# Changing a minibinder against a Sphingomonas diguanylate cyclase

Target, diguanylate cyclase from Sphingomonas: MTTPSEIDREELRNLRLLGEYCSDVIATVNAEMIFSYISPSVERLFGWPVEAALGHSIAEFVVAEDLPEIAAATAQLRAGQIRSATVTVRIRRYDGTLVWTEITSRPVGGPTLDGLGERAVVIRDISERKLLEDQLIAMAMKDGLTGLANRRAFDIALAKAWTQVKTMKNQMSLLLLDVDHFKEFNDSYGHQTGDDCLRAIATALQALPLSSDDIVARYGGEELAIVLAQGGADWAADIGQRACDAVRGLQLPHRHAPTDARILTISVGAATVLWRHGGSAEMPHALIASADRALYLAKKSGRNQVCTGLVLGASG

Starting binder: PDIGKMTPEELPDYFKKLKINPELTRVYFKDSALAKKADGKDREFYQMNMINATKGMISILKEI

The two are predicted to dock like this:
Amino acid sequence: MTTPSEIDREELRNLRLLGEYCSDVIATVNAEMIFSYISPSVERLFGWPVEAALGHSIAEFVVAEDLPEIAAATAQLRAGQIRSATVTVRIRRYDGTLVWTEITSRPVGGPTLDGLGERAVVIRDISERKLLEDQLIAMAMKDGLTGLANRRAFDIALAKAWTQVKTMKNQMSLLLLDVDHFKEFNDSYGHQTGDDCLRAIATALQALPLSSDDIVARYGGEELAIVLAQGGADWAADIGQRACDAVRGLQLPHRHAPTDARILTISVGAATVLWRHGGSAEMPHALIASADRALYLAKKSGRNQVCTGLVLGASG
Amino acid sequence: PDIGKMTPEELPDYFKKLKINPELTRVYFKDSALAKKADGKDREFYQMNMINATKGMISILKEI
Repeated sequence: MTTPSEIDREELRNLRLLGEYCSDVIATVNAEMIFSYISPSVERLFGWPVEAALGHSIAEFVVAEDLPEIAAATAQLRAGQIRSATVTVRIRRYDGTLVWTEITSRPVGGPTLDGLGERAVVIRDISERKLLEDQLIAMAMKDGLTGLANRRAFDIALAKAWTQVKTMKNQMSLLLLDVDHFKEFNDSYGHQTGDDCLRAIATALQALPLSSDDIVARYGGEELAIVLAQGGADWAADIGQRACDAVRGLQLPHRHAPTDARILTISVGAATVLWRHGGSAEMPHALIASADRALYLAKKSGRNQVCTGLVLGASG
Repeated sequence: PDIGKMTPEELPDYFKKLKINPELTRVYFKDSALAKKADGKDREFYQMNMINATKGMISILKEI
């Protein structure tokens, strides 16, 4: 026979089990945002002992830069503009590491004249969602054939390097690279062999002694680009020469290459910008134009070589 | 010192002798040699690189 106390006991056991095995932290906070209850899952998920959280403000665990989002959501709840608020904020685990969370807050009962009373709060670890989102973004920033950065990633990297030059009074360089006689290569060997050639070139360029701030990208069909976020004209010329040497070292046969070696080569146009007090969208255009002109000259001068240009950034 | 009286044409040799900025010096003299062999828009490109190197040298001297 089931009595009211047996039903209450079973319901309590079920709630305790949910609190222990839930992937979320379930809590209540008072009007001052102080935890009045927090489920035991907080220790498993965030490492906090329950007693370390009780009596403390949820704001103590949120990264300071993210607190305005909580304040805005609280104000909307207080005004009755919304019945529930969800914010995405970083919480500090007990070991000091940060984790992205989604916090959903809902008042217990209706709004009051003096503000919010007690609120039910659900804290969800969204690390897996963030990881999957980052993986999708990374896939959208890669060229499918070569694994190099794509044009979108190139544009972002160029803009980032530009901002750094403007801020730090550093130098940056852009290299534009073309595969010499690539149309004739494809006509002779087929497009699948041409694709294998682009993959081999991409691998060789990624092996260059680049920094973590530098990027190698597929700029177009047979056009490649390198952004050197630091270093000057000598470094750009050295990297360009190393690129030419690396591709030549692949010894890829090209029966219609006009050289005695009958191998596939690349040509490089490098441009370096220095010393700016201000910048505009025109500065990346001027750097691209200089590198493009240098590439043209490298081809006109016999291919399989580097030509360079120098650009001054606009002063203030 | 006589730096304030130096013409822009004298700066590259000055930088070369004193090794003030070897990189700009190499740009200037490399493109000077290339400009002598080029004509038309090709020469103009090399000459613009020389002009930019000289402007960079002037900027460096103003900061010293």

Every structure and binding effect described here is a computational prediction, not a measurement.

## N52V

Problem: Would the N52V candidate be preferred over the starting binder?

Solution: No, it is predicted to bind far worse. In binder helix 3, N52 hydrogen-bonds to the backbone of target L310 and rests against L310 and L312. Valine's side chain cannot make that bond, which may explain why no reliable pose emerges.

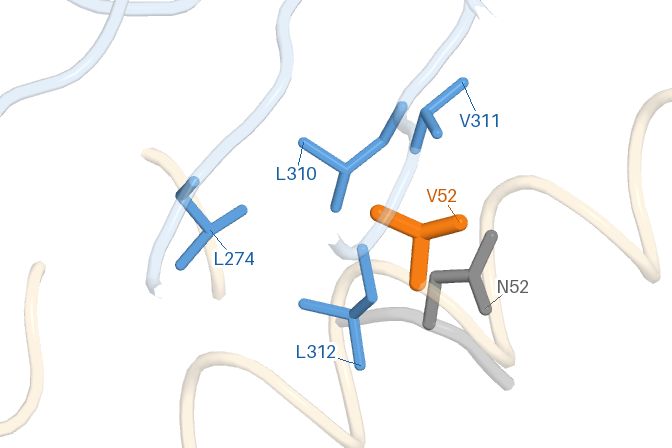
N52V near target L310 and L312, with the old side chain gray, the new one orange and target residues blue. The close-ups each come from a single predicted structure, whose polar contacts are dashed; the discussion ignores those that don't recur across predictions.

## N21S, D31N and S59E

Problem: Is the candidate with N21S, D31N and S59E a stronger binder?

Solution: No, it is predicted to be weaker. Binder loop position 21 makes no lasting contact, and position 31 in helix 2 only grazes target T308, before and after. In helix 3, E59 gains contact with target R276. These contacts do not explain the decline.

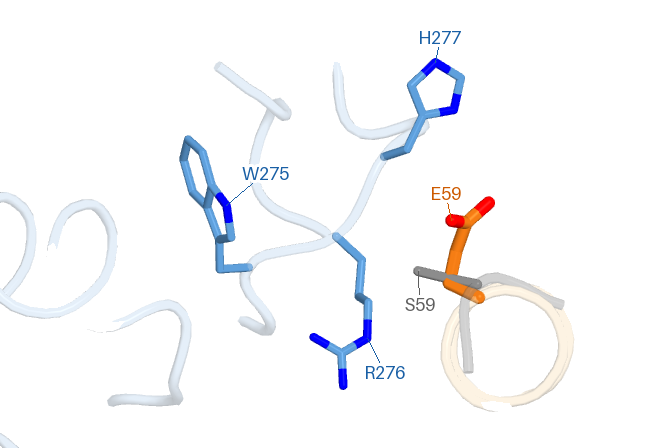
S59E beside target W275, R276 and H277.

## R26Y, F45H and N52I

Problem: Does the binder gain or lose affinity with R26Y, F45H and N52I?

Solution: It loses much of its predicted affinity and has no dependable pose. In the running best, binder R26 forms a salt bridge with target D234, while F45 nestles among target R293, A294, L297, T308 and G309. Losing the charge, the nonpolar ring or N52's hydrogen bond could each contribute.

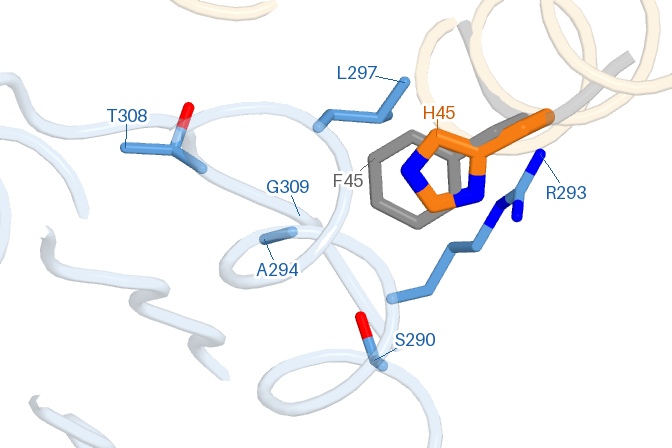
F45H, overlaid on the earlier pose, among target R293, A294, L297 and T308.

## A53E

Problem: Is A53E a help, a hindrance or neither?

Solution: A large hindrance to predicted binding. A53, in binder helix 3, just brushes target L310, and the candidate cannot be placed with confidence. A larger, charged side chain probably fits poorly beside that leucine.

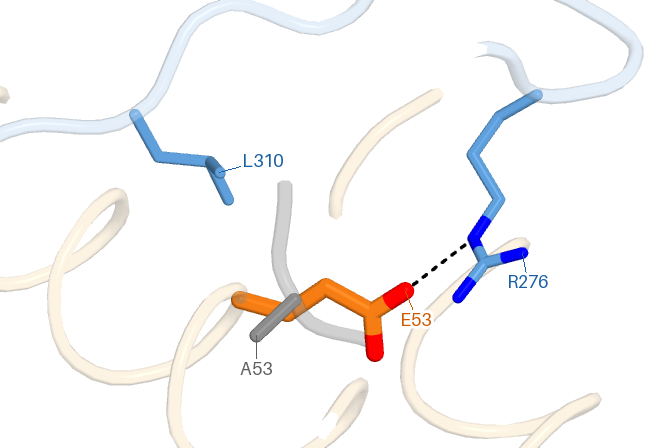
A53E near target R276 and L310.

## S32K

Problem: What is the expected outcome of S32K?

Solution: Binding is expected to stay about the same. Neither serine nor lysine at this helix 2 position holds a target contact, so the added charge seems to matter little. The starting binder remains the running best.

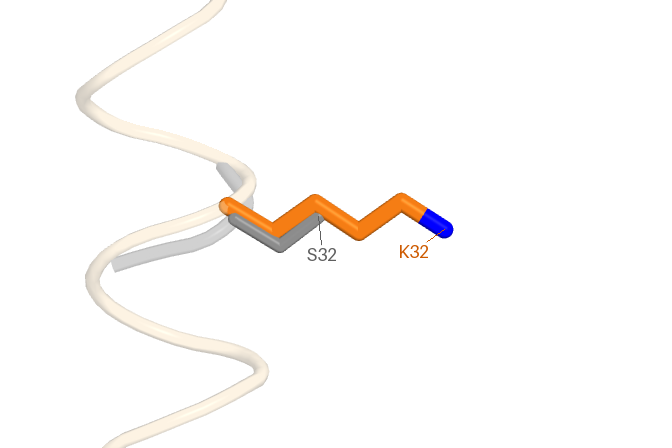
S32K, with no target residue close enough to draw.

## E23P, F45L and Y46F

Problem: Is binding lost, kept or gained with E23P, F45L and Y46F?

Solution: Predicted binding declines sharply, leaving no trustworthy pose. E23, in binder helix 2, hydrogen-bonds to the backbone of target A233 and D234, which proline's side chain cannot do. Leucine offers less packing surface than F45, and phenylalanine lacks the hydroxyl of Y46, which leans on target L297. Their separate effects are unknown.

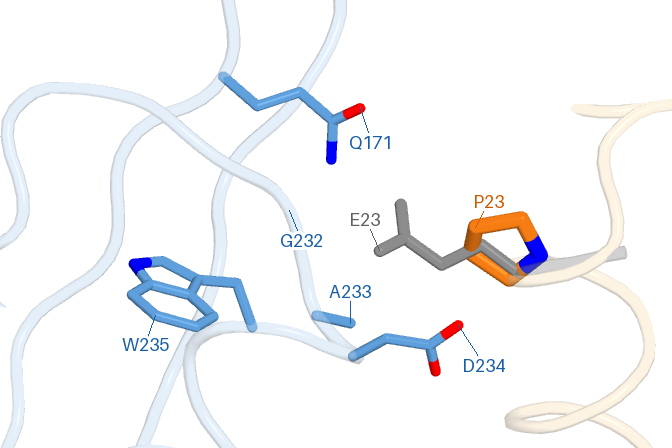
E23P, overlaid on the earlier pose, near target G232, A233 and D234.

## E23R

Problem: Would E23R be preferred over the running best?

Solution: No, the running best is predicted to bind far better. Binder E23 lies near the like charge of target D234, yet reversing its charge leaves the pose uncertain. Its backbone bonds probably matter more: target A233 and D234 begin a helix, where exposed NH groups suit an acceptor such as glutamate.

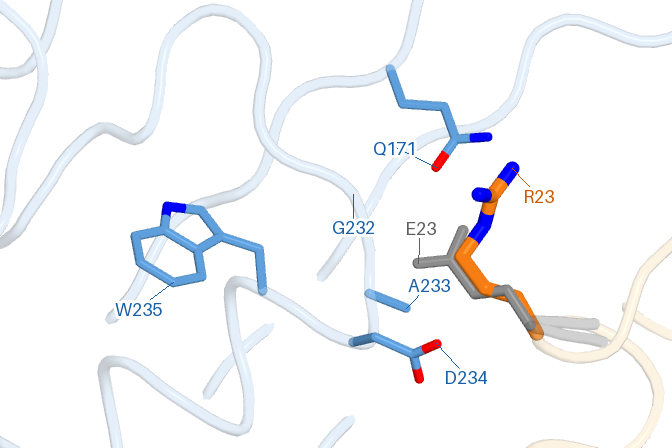
E23R near target A233, D234 and W235.

## R26Y

Problem: Is the R26Y candidate a stronger binder?

Solution: No, it is modelled as far weaker. In binder helix 2, tyrosine lies against target A233 and D234 but gives up the salt bridge to D234. Elsewhere, binder K41 gains a backbone hydrogen bond with target R293, and E23 stops packing against target A233. The new contacts apparently cannot replace the charge pair.

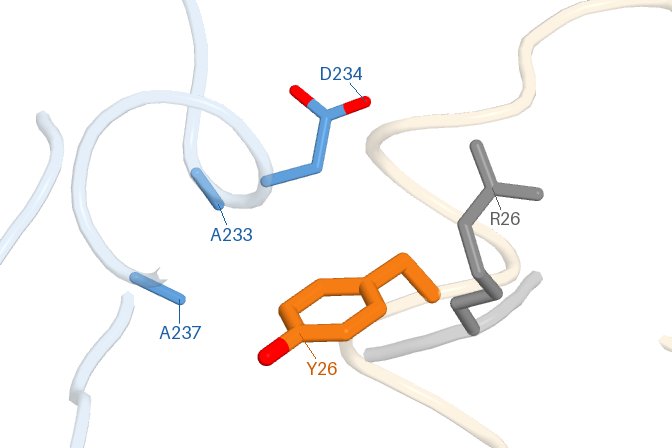
R26Y beside target A233, D234 and A237.

## F15M, G56A and S59E

Problem: Does the binder gain or lose affinity with F15M, G56A and S59E?

Solution: It gains predicted affinity, and all three changes enter the running best. Position 15, in binder helix 1, has no lasting target contact either way. In helix 3, G56 grazes target L312, whereas A56 grazes L274 and R276, and E59 newly meets target R276 and H277. Glutamate plausibly suits that arginine, but S59E also appears in a weaker candidate, so no single change earns the credit.

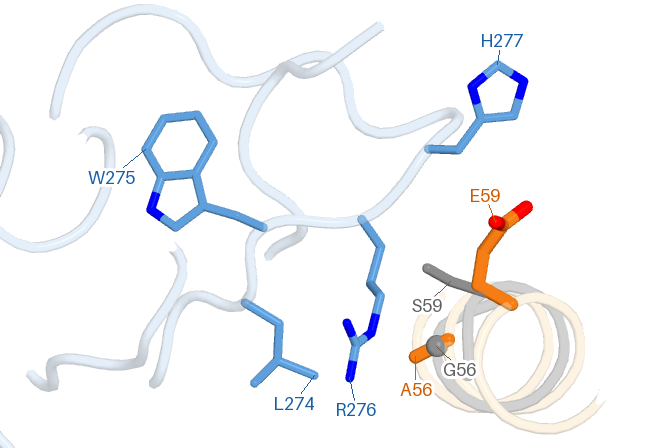
S59E and G56A near target L274, R276 and H277.

## D42Y

Problem: Is D42Y a help, a hindrance or neither?

Solution: A major hindrance, by prediction. D42, in binder helix 3, forms salt bridges with target R293 and K300 and touches L297. With tyrosine no convincing pose appears, probably because a bulky, neutral ring cannot pair with those positive charges.

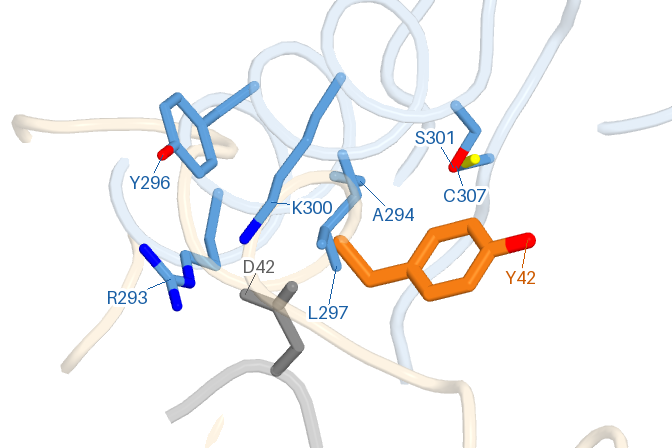
D42Y, overlaid on the earlier pose, near target R293, L297 and K300.

## P12V

Problem: What is the expected outcome of P12V?

Solution: Binding is expected to improve, and P12V joins the running best. Neither residue at this helix 1 position keeps a target contact, so contacts do not explain the gain. An indirect effect on the binder's fold is possible.

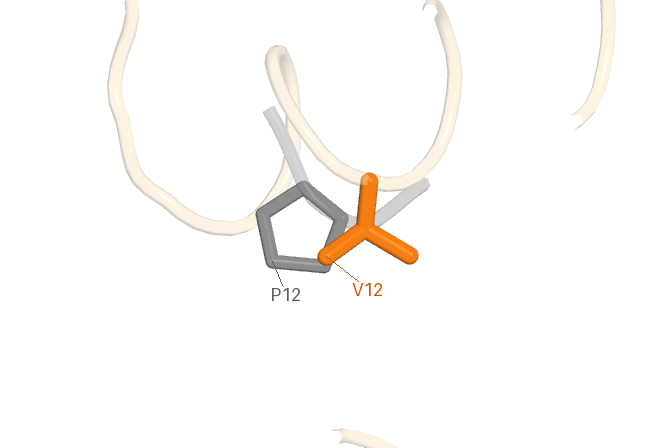
P12V, with no target residue close enough to draw.

## E23Q, R26K and Y46H

Problem: Is binding lost, kept or gained with E23Q, R26K and Y46H?

Solution: Computed binding declines. Binder Q23 keeps the backbone bond to target A233 but loses the one to D234, along with its packing. K26 preserves the salt bridge to target D234, while H46 only skims target L297. Thinner contacts at binder positions 23 and 46 may be responsible, though neither change is tested alone.

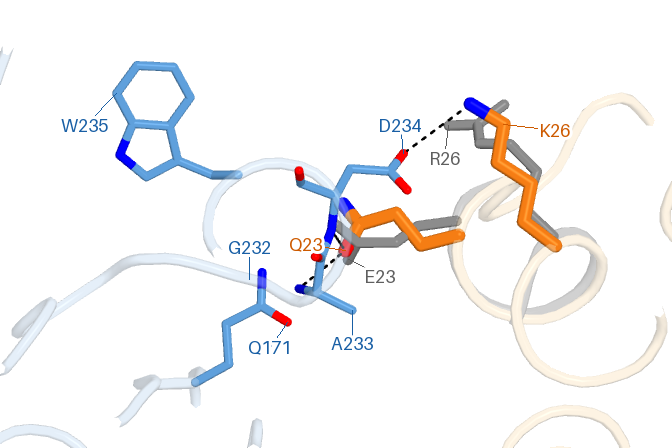
E23Q and R26K near target A233 and D234.

## R26M, D42Q and E59W

Problem: Would the candidate with R26M, D42Q and E59W be preferred over the running best?

Solution: No, it is predicted to bind far worse. In the running best, binder E59 forms a salt bridge with target R276 and hydrogen-bonds to the backbone of G278. With R26 and D42 also replaced, three salt-bridging residues turn neutral, which may be why no reliable pose is found.

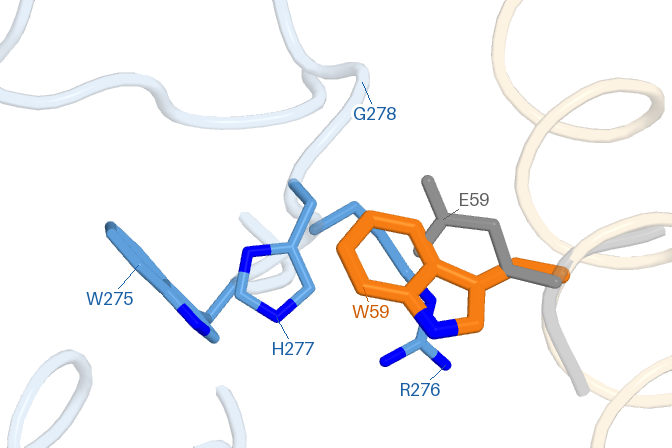
E59W, overlaid on the earlier pose, near target R276, H277 and G278.

## R26F, F45L and N52Q

Problem: Is the candidate with R26F, F45L and N52Q a stronger binder?

Solution: No, it is predicted to be much weaker, and its placement is uncertain. Phenylalanine cannot form a salt bridge with target D234, leucine may underfill the space around target A294 and L297, and glutamine may be too long to bond to target L310. Any of these could contribute.

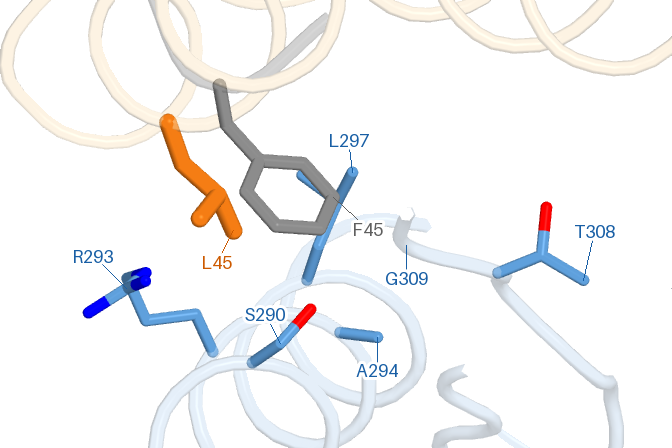
F45L among target R293, A294, L297 and T308.

## D42A, K55G and A56V

Problem: Does the binder gain or lose affinity with D42A, K55G and A56V?

Solution: Predicted affinity falls steeply, without a dependable pose. Alanine removes the charge facing target R293 and K300. Glycine removes the side chain resting on target L312 and may loosen binder helix 3, while valine could crowd target L274, R276 and L312. The effects cannot be separated.

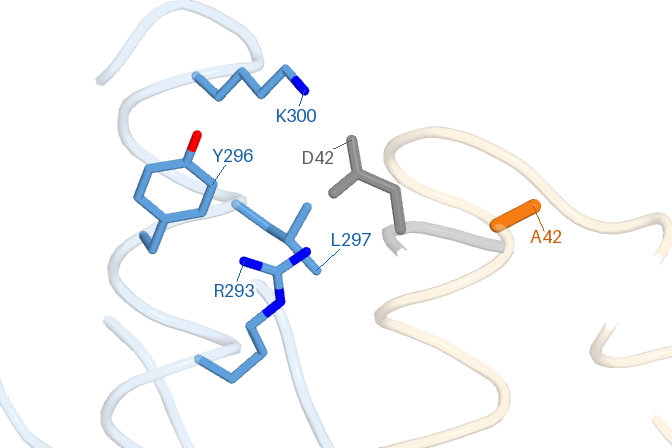
D42A, overlaid on the earlier pose, near target R293, L297 and K300.

## What the predictions favor

The overall best design carries P12V, F15M, G56A and S59E. It is predicted to bind far better than the starting binder, with a confidently modelled interface.

Final binder: PDIGKMTPEELVDYMKKLKINPELTRVYFKDSALAKKADGKDREFYQMNMINATKAMIEILKEI

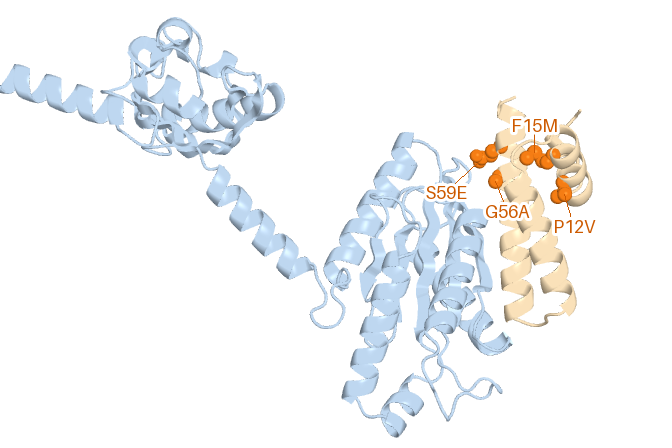
The whole final complex, with the target pale blue, the binder pale orange and the changed side chains as orange spheres.

In binder helix 2, the predictions favor glutamate at 23 for the backbone of target A233 and D234, and a positive residue at 26, preferably arginine, for D234.

In helix 3, they favor acids at 42, facing target R293 and K300, and, less certainly, at 59, facing R276. Aromatic F45 and Y46 cover the surface around target L297, while the short amides of N49 and N52 bond to the target strand's backbone at T308 and L310. Binder V27, K30, K55 and I60 add contacts with target L310, T308, L312 and R276, respectively.

The predictions argue against neutralizing positions 26 or 42, reversing the charge at 23, removing the hydrogen bond at 52, or putting a large, charged side chain at 53.